Side-chain substitutions in an antibody Fv modelled against a PRD domain-containing protein from Bacilli

Target sequence: MNEKVYIEAKECTMEIYEEFRNEQNFTVKQSVAATFEESIFPMKKDKVEYTSVFLNLALICLKHGFMPNYILNRIEKIKKQPLKNLSSAEISQYNEDLTEIDNLLSQGDFEIDKDDIYLLRVNMLLGE

Starting Fv, numbered sequentially along each chain (H: heavy, L: light; unprefixed residues are the target's): VH: EVQLVQSGAEVKKPGASVKVSCKASGYTFLDYPIHWVRQAPGQGLEWMGRINPLFDYTNYAQKFQGRVTMTRDTSISTAYMELSRLRSDDTAVYYCARGEGDYWGQGTLVTVSS VL: QSVLTQPPSVSEAPRQRVTISCSGSSSNDRIRYVHWYQQLPGKAPKLLIYYDDSRAAGVSDRFSGSKSGTSASLAISGLQSEDEADYYCAAAYRFRPIYVFGGGTKLTVL

Backbone model:
């Protein structure tokens, strides 16, 4: 078993996001939506992978002053059912990510994006 | 209902390029990636790459990096695979497949000979 | 260099059960989900099993998939002459939609 699943999923999520931002010239919202679409497709059976994707997309959103309602609802579910059986390196990074999310949420310097990820996807198809 | 219909067989000389098309119908084209898989005569299946048609986002097998280009035209629900600098060992049947491979095209024979 | 190893051939008598293995290389920690395909002579491949153990629509319950660690298995029970085919496993890499096929297994029903 790969004992670095959480960390590698985080790294891959950021690589995909940066590719959309820098090479495709997508906006932040477009890049979050595209990264979600590319990441969610293969994750159906691996809770550690999709947790890493959701937490890191949430961090990107919060650092840019917004939070899609779908991601926020998923973060609340993740917090109620914490990951188990992580390696010590994984649990350290996982807890740091959760703590940073909690801090950013409590600061309140963001707007809830009432559009869910699906509507962001549709807006990308229509060119805005 | 769901169909993937590929372009016809091709004969090419070494050094040329080939572009195979895969027209999708019976489903929402943007909702599924398209994979390209080839099979040389008497050989096994070989994954070449895929495209997510929603974002025009591609991933290629390392063996084909630099020689393969996968594109799509969303207005006609069609995916394309172009392989350049052909050589005789590129002779194969080329397939497109949707998603996890629940639907496959009929295959396109590409023959590379002098 | 990720390689999925399958036996080149397997054979078994009608009505019996056969298992086809698919195993990754020794450092294959990036393999995530295994799919299985049947290829009849002259035909395109047909999906049997996806995501390790989910049966594709219209596929007989005589076919089942399982995975443990880096090793996966396709089991076919109640063998019939129509099951003579080549069988391929494929796996997606973890975190990227990069795929690799096994070398294939020729099943003979004797």
């Amino acid at each position: 078993m790969n004992e670095k699943v959480y960390i590698e999923a985080k790294e891959c999520t950021m690589e995909i996001y940066e590719e959309f931002r820098n090479e495709q010239n997508f906006t932040v919202k477009q890049s979050v939506a595209a990264t979600f679409e590319e990441s969610i497709f293969p994750m159906k059976k691996d809770k550690v992978e999709y947790t890493s994707v959701f937490l890191n997309l949430a961090l990107i959103c919060l650092k840019h002053g917004f939070m899609p309602n779908y991601i926020l609802n998923r973060i609340e579910k993740i917090k109620k059912q914490p990951l188990k059986n992580l390696s010590s390196a994984e649990i350290s990074q996982y807890n740091e990510d959760l703590t940073e999310i909690d801090n950013l949420l409590s600061q309140g310097d963001f707007e809830i994006d009432k559009d869910d990820i699906y509507l962001l996807r549709v807006n990308m198809l229509l060119g805005e | 209902e769901v169909q993937l219909v590929q372009s016809g067989a091709e004969v090419k000389k070494p050094g040329a390029s080939v572009k195979v098309s895969c027209k999708a119908s019976g489903y929402t084209f943007l909702d599924y990636p398209i994979h390209w898989v080839r099979q040389a005569p008497g050989q096994g299946l070989e994954w070449m790459g895929r495209i997510n048609p929603l974002f025009d986002y591609t991933n290629y097998a390392q063996k084909f990096q630099g020689r393969v280009t996968m594109t799509r035209d969303t207005s006609i629900s069609t995916a394309y695979m172009e392989l350049s600098r052909l050589r005789s060992d590129d002779t194969a049947v080329y397939y497109c497949a949707r998603g996890e491979g629940d639907y496959w095209g009929q295959g396109t024979l590409v023959t590379v000979s002098s | 260099q990720s390689v999925l190893t399958q036996p080149p051939s397997v054979s078994e008598a009608p009505r019996q059960r056969v298992t086809i293995s698919c195993s990754g290389s020794s450092s294959n920690d990036r393999i995530r989900y295994v799919h299985w395909y049947q290829q009849l002579p002259g035909k395109a491949p047909k999906l049997l099993i996806y995501y390790d153990d989910s049966r594709a629509a219209g596929v007989s319950d005589r076919f089942s998939g399982s995975k443990s660690g880096t090793s996966a298995s396709l089991a076919i029970s109640g063998l019939q002459s129509e099951d003579e085919a080549d069988y391929y496993c494929a796996a997606a890499y973890r975190f990227r939609p990069i795929y690799v096929f096994g070398g294939g297994t020729k099943l003979t029903v004797l």

All structures and effects on binding reported here were predicted by computation, and none was measured in the laboratory.

Round 1. The substitution H:glutamate 100 to aspartate shortened a CDR-H3 side chain that only grazed Phe41, in a target loop. Modelling suggested that the binder lost affinity for the target. The variant could not be placed with confidence, and so slight an original contact did not explain the loss. The starting design remained the running best.

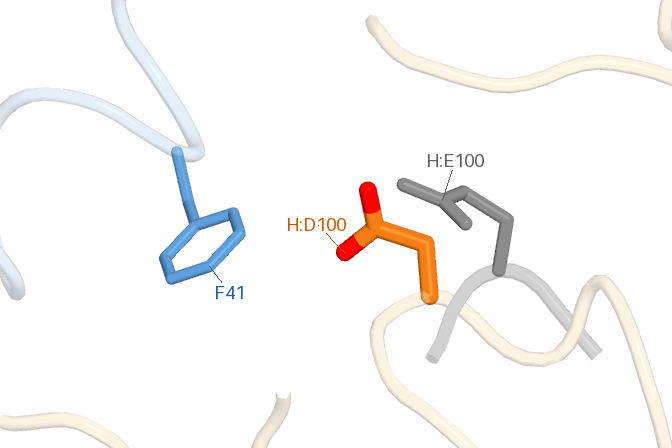
H:glutamate 100 to aspartate beside target Phe41, with the old side chain in gray, the new one in orange and the target in blue, as in all close-ups. Dashes in these pictures mark polar contacts in a single prediction; the discussion ignores those that don't recur across predictions.

Round 2. In CDR-H2, H:asparagine 52 to arginine replaced a small amide that hydrogen-bonded to Glu38, on a target helix. Against the running best, the variant was predicted to be a poorer binder and was set aside. Its pose was uncertain. Although a positive charge would seem to suit a glutamate partner, arginine may have been too long for a space that asparagine fitted.

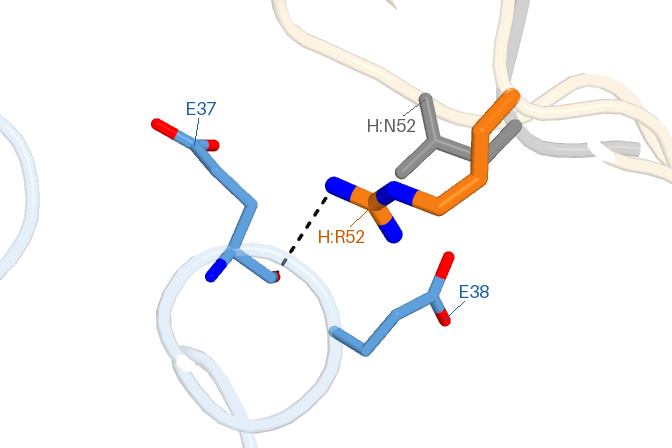
H:asparagine 52 to arginine, with target Glu37 and Glu38.

Round 3. Two substitutions were made together: H:arginine 50 to lysine, at a CDR-H2 position salt-bridged to Glu38, and L:arginine 94 to serine, at a CDR-L3 position with no stable target contact. Predicted affinity increased, and the variant became the running best, carrying both forward. H:Lys50 kept the salt bridge, L:Ser94 likewise made no lasting contact, and H:Phe55 gained packing against Tyr118. The slimmer lysine may have let CDR-H2 settle more closely, but neither substitution was tested alone, so neither could be credited.

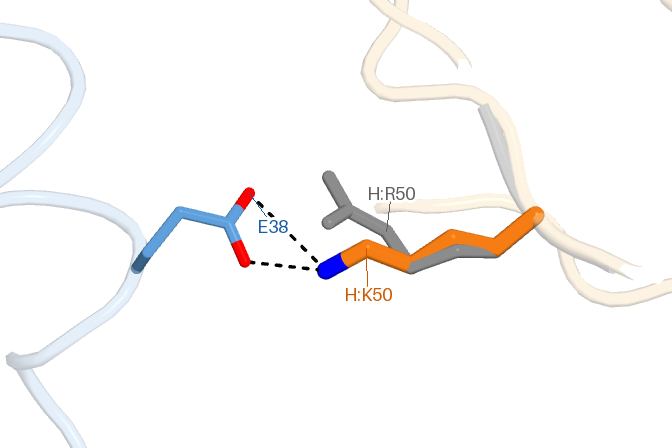
H:arginine 50 to lysine, with target Glu38 and the old binder laid onto the new pose.

Round 4. The substitution H:asparagine 52 to glutamate altered a residue that now hydrogen-bonded to Glu37. In the model, the binder lost a great deal of affinity, and the running best stood. No reliable pose emerged. A carboxylate beside Glu37 and Glu38 would probably be repelled, and it could not donate a hydrogen bond as the amide had.

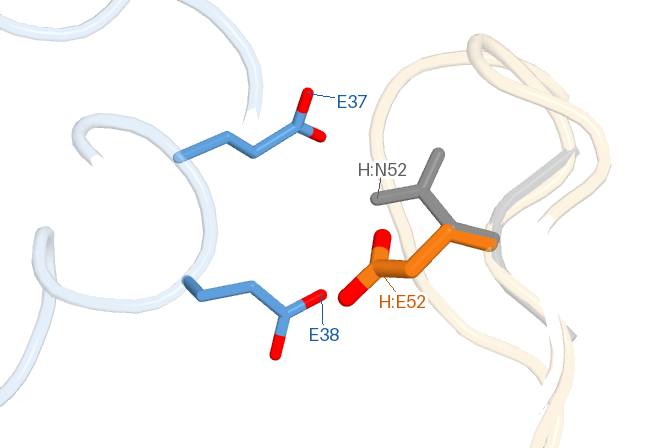
H:asparagine 52 to glutamate, with target Glu37 and Glu38 and the variant laid onto the earlier design's pose.

Round 5. In CDR-L2, L:aspartate 53 to tryptophan replaced a residue that had formed a salt bridge with Lys45 in the starting design but had no consistent partner in the running best. This was predicted to leave a much poorer binder and was not kept. The model found no convincing placement. The contacts did not account for so large an effect, though added bulk or the loss of negative charge near Lys45 may have contributed.

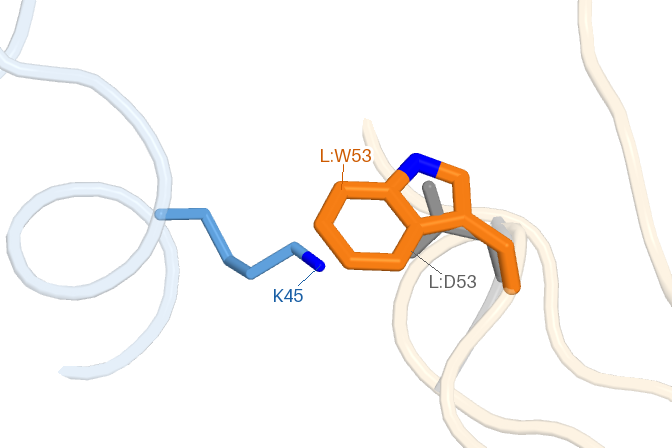
L:aspartate 53 to tryptophan, with target Lys45 and the variant laid onto the earlier design's pose.

Round 6. The substitution H:phenylalanine 55 to asparagine removed a CDR-H2 ring that packed against Phe26, Ala33, Ala34, Glu37 and Tyr118. Computed affinity fell far below that of the running best, which was retained. The variant had no dependable pose. A small polar amide presumably could not fill this largely hydrophobic pocket, which suggested that the ring served as an anchor.

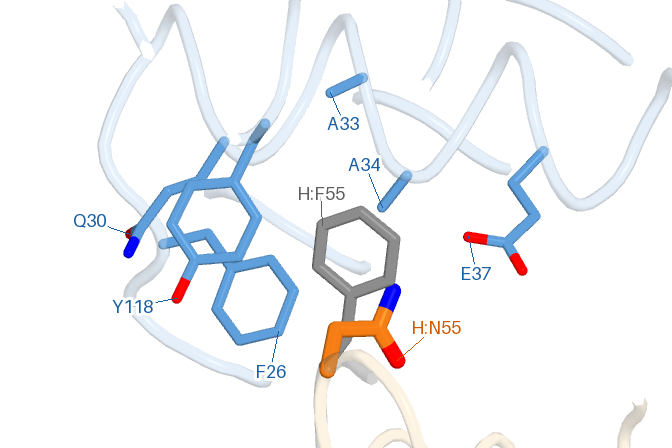
H:phenylalanine 55 to asparagine, with target Phe26, Gln30, Ala33, Ala34, Glu37 and Tyr118 and the variant laid onto the earlier design's pose.

Round 7. With H:asparagine 52 to aspartate, the amide bonded to Glu37 gave way to an acid of nearly the same shape. Modelling indicated a large loss of affinity, and the substitution was discarded. The binding mode was again unresolved. Because size had hardly changed, the result pointed to negative charge and the missing hydrogen-bond donor as the likely problem with both acids.

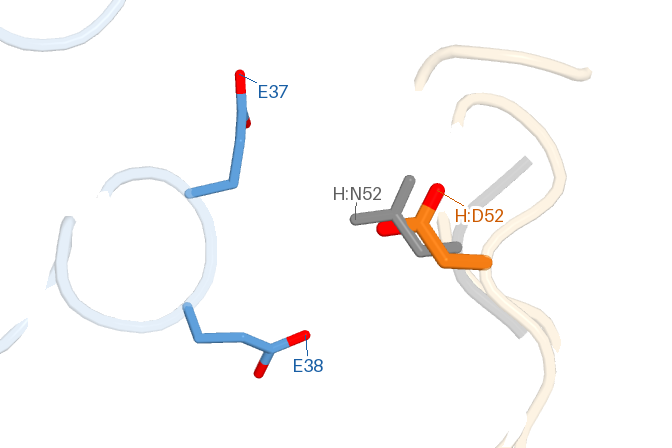
H:asparagine 52 to aspartate, with target Glu37 and Glu38.

Round 8. This round combined L:aspartate 53 to leucine with L:proline 97 to asparagine. The aspartate had no persistent target contact, and the proline, in CDR-L3, only brushed Glu38. The pair was predicted to make a poorer binder than the running best, and neither was kept. L:Leu53 found no regular partner and L:Asn97 also just brushed Glu38, so the contacts offered no explanation. A dislike of hydrophobic residues at L:53 would fit round 5, but losing the proline's rigidity could also have mattered.

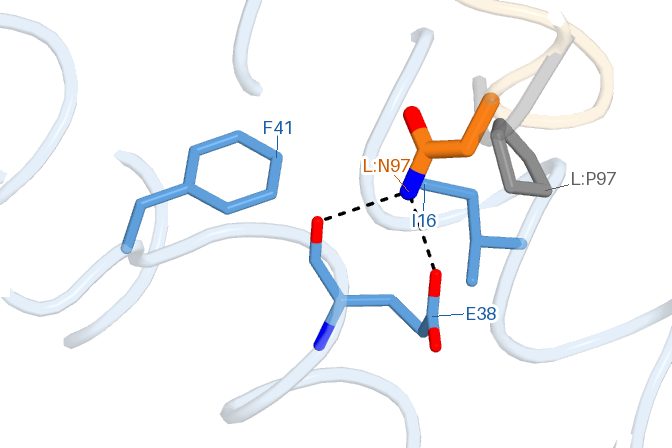
L:proline 97 to asparagine, with target Ile16, Glu38 and Phe41.

Round 9. The substitution H:leucine 54 to tyrosine enlarged a CDR-H2 residue that lay against Arg121. Modelled affinity rose, and this variant became the running best. H:Tyr54 kept the contact with Arg121 and also packed against Tyr118. The broad ring probably covered more of this helical surface, where both an arginine and another aromatic ring make good packing partners.

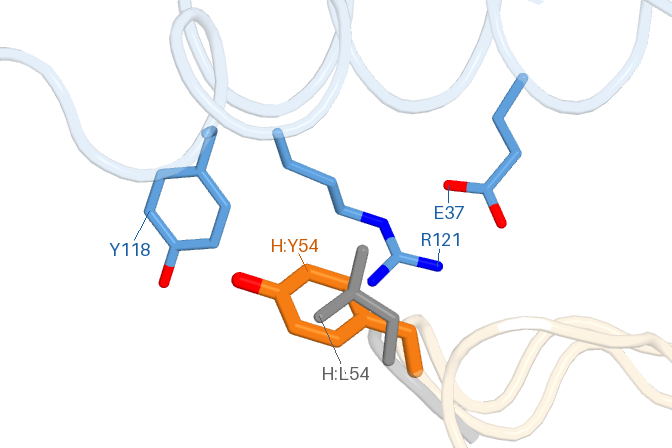
H:leucine 54 to tyrosine, with target Glu37, Tyr118 and Arg121.

Round 10. In CDR-L2, L:tyrosine 51 to tryptophan changed a ring that rested on Phe41, Lys44 and Lys45. Modelling suggested that the binder retained about the same affinity, and the tyrosine stayed. L:Trp51 packed against Pro42 instead. The larger ring appeared to trade one patch of the target loop for another without net benefit.

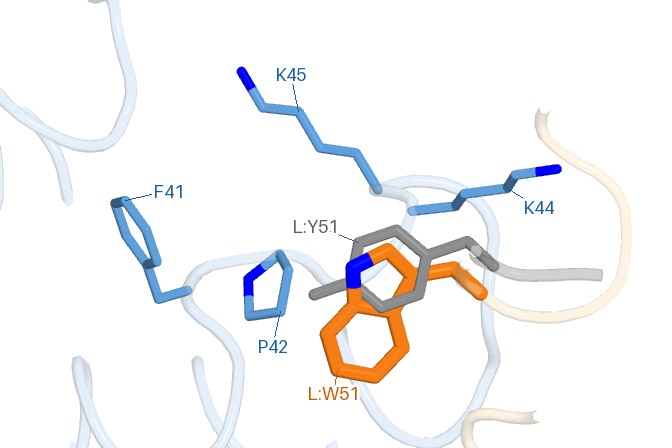
L:tyrosine 51 to tryptophan, with target Phe41, Pro42, Lys44 and Lys45.

Round 11. The substitution L:proline 97 to arginine put a long, basic side chain where the proline had scarcely reached Glu38. Against the running best, it was predicted to yield a better binder, and it was carried forward. L:Arg97 packed against Ile16 and formed a salt bridge with Glu19, and the pose shifted. H:Tyr57 gained packing on Glu19 and Gln24, and L:Arg30 on Glu8, while L:Phe95 left Val5 and Glu8 and L:Arg96 lost its own bridge to Glu19. Arginine probably suited the site because its aliphatic stem could cover the isoleucine while its tip reached the acid, though the wider rearrangement may have contributed.

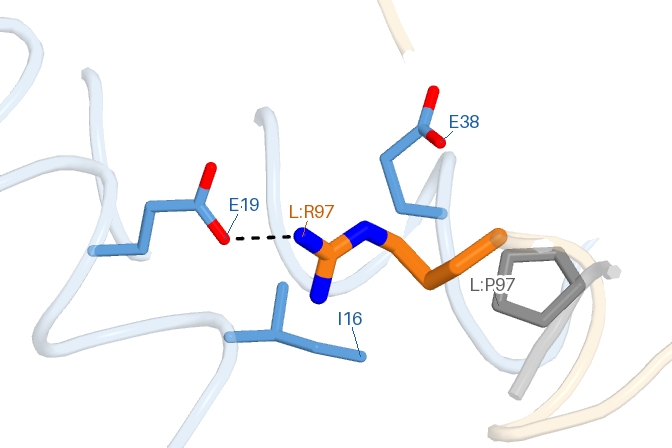
L:proline 97 to arginine, with target Ile16, Glu19 and Glu38.

Round 12. Here H:asparagine 52 to arginine was paired with L:arginine 96 to glycine. H:Asn52 now hydrogen-bonded to both Glu37 and Glu38, while L:Arg96, in CDR-L3, bonded to the backbone of Glu37 and Phe41 and packed against Glu38 and Phe41. Predicted affinity decreased relative to the running best, and the pair was dropped. H:Arg52 packed against and salt-bridged both glutamates and bonded to the Glu37 backbone, and L:Arg97 gained packing on Glu38. However, L:Gly96 held no contact, L:Tyr33 lost Met43, and L:Phe95 lost Glu49. The new salt bridges apparently did not offset these losses, but blame could not be apportioned, especially as H:Arg52 had also fared poorly alone.

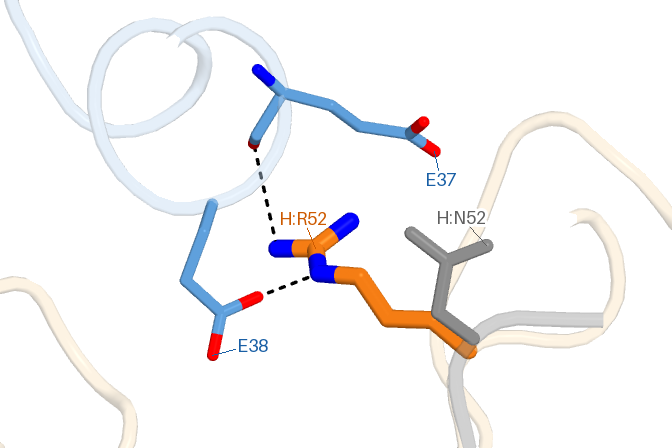
H:asparagine 52 to arginine, with target Glu37 and Glu38.

Round 13. In CDR-L1, L:tyrosine 33 to lysine replaced a ring that packed against Met43 and Glu49 and hydrogen-bonded to the latter. The model suggested a loss of affinity, so the tyrosine was retained. L:Lys33 formed a salt bridge with Glu49 but gave up the packing. Elsewhere, H:Tyr32 met Phe41, L:Asp53 bridged to Lys47, and H:Tyr57 exchanged its Glu19 contacts for a hydrogen bond to Glu38, to which H:Asn52 no longer bonded. A charge pair seemed a poor replacement for a ring that supplied both nonpolar surface and a hydrogen bond.

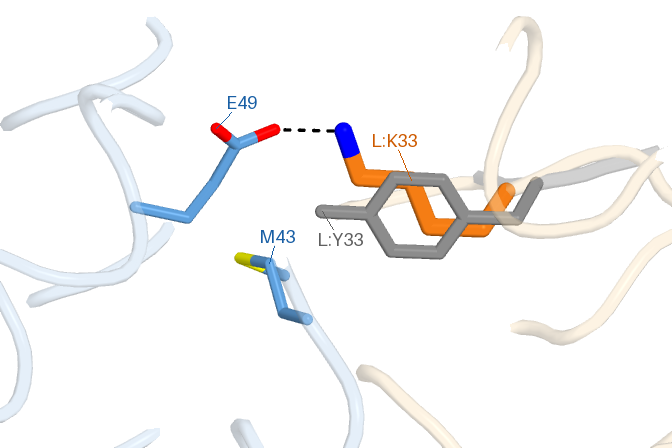
L:tyrosine 33 to lysine, with target Met43 and Glu49.

Round 14. The substitutions H:aspartate 31 to asparagine and L:arginine 96 to serine were made together. The aspartate, in CDR-H1, formed a salt bridge with Arg121 and packed against Leu125; the arginine held Glu37, Glu38 and Phe41 as before. The variant was predicted to bind less well than the running best and was not adopted. H:Asn31 kept Leu125 but made only a hydrogen bond to Arg121, and L:Ser96 lightly touched Glu38 and Pro42. The pose moved: H:Asn52 lost its hydrogen bonds, H:Tyr57 switched its bond from Glu19 to Glu38, L:Arg32 bridged to Glu49, and L:Tyr33 gained Pro42. Either the neutralized acid or the shortened arginine could have been responsible.

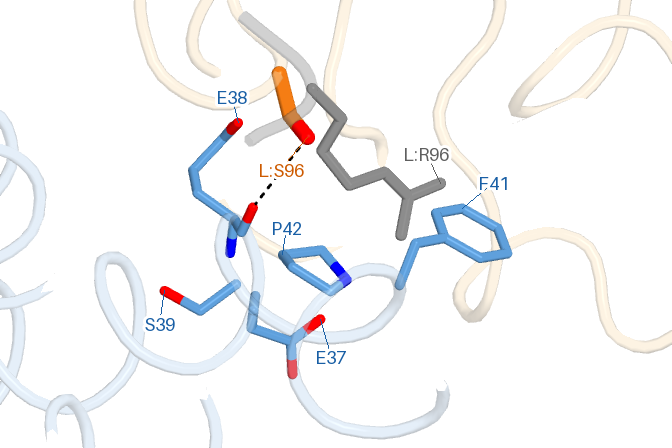
L:arginine 96 to serine, with target Glu37, Glu38, Ser39, Phe41 and Pro42.

Round 15. The substitution L:aspartate 29 to glutamate lengthened a CDR-L1 residue in marginal contact with Glu8. Computed affinity roughly matched that of the running best, which was left unchanged. L:Glu29 made no sustained contact, consistent with a peripheral position where the length of the acid mattered little.

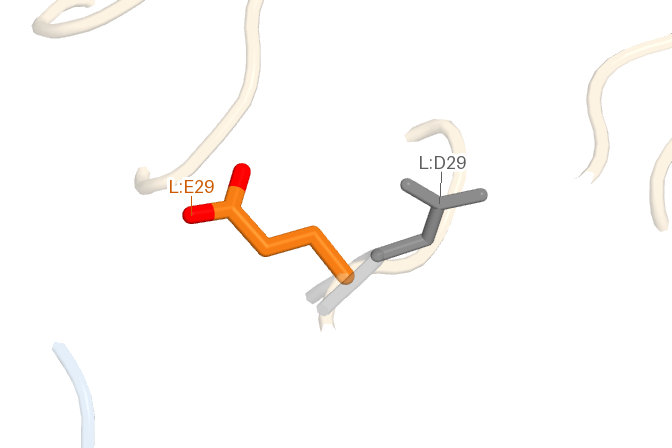
L:aspartate 29 to glutamate, with no target residue close enough to be drawn.

The best design overall was that of round 11, carrying H:Lys50, H:Tyr54, L:Ser94 and L:Arg97. It was predicted to bind far better than the starting design, with a confidently modelled interface.

Final sequence: VH: EVQLVQSGAEVKKPGASVKVSCKASGYTFLDYPIHWVRQAPGQGLEWMGKINPYFDYTNYAQKFQGRVTMTRDTSISTAYMELSRLRSDDTAVYYCARGEGDYWGQGTLVTVSS VL: QSVLTQPPSVSEAPRQRVTISCSGSSSNDRIRYVHWYQQLPGKAPKLLIYYDDSRAAGVSDRFSGSKSGTSASLAISGLQSEDEADYYCAAAYSFRRIYVFGGGTKLTVL

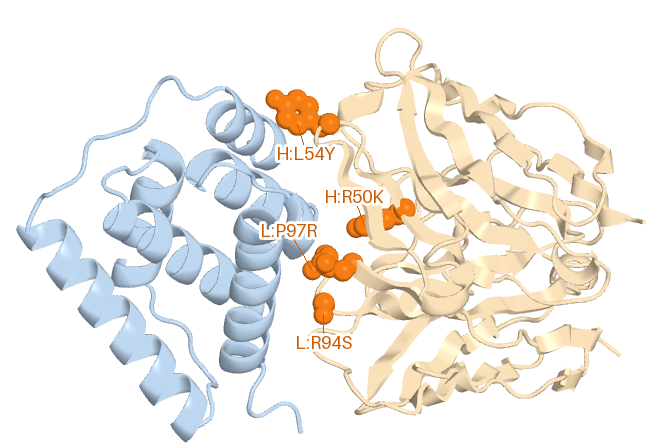
The whole final complex, with the target in pale blue, the binder in pale orange and side chains that differ from the start as orange spheres.

Taken together, the predictions favored an interface carried largely by CDR-H2 and CDR-L3. On the heavy chain, they favored aromatic rings at H:55, in the pocket formed by Phe26, Ala33, Ala34, Glu37 and Tyr118, and at H:54, against Tyr118 and Arg121. The acidic pair Glu37 and Glu38 was best met by a small neutral hydrogen-bond donor at H:52, with lysine at H:50 bridging to Glu38. On the light chain, the predictions favored arginine at L:97 for Ile16 and Glu19, and tyrosine at L:33 for Met43 and Glu49. They also supported keeping L:Arg96 against Glu37, Glu38 and Phe41, and H:Asp31 against Arg121, although these were changed only in combinations. H:Tyr57, L:Arg30 and L:Phe95 made broad contacts but were never varied.

The models most strongly disfavored an acid at H:52, a small polar residue at H:55 and tryptophan at L:53, and to a lesser degree aspartate at H:100. Arginine at H:52 and lysine at L:33 were also disfavored, so a positive charge near the target's glutamates was not enough: the predictions rewarded side chains that fitted the site and preserved the packing around it.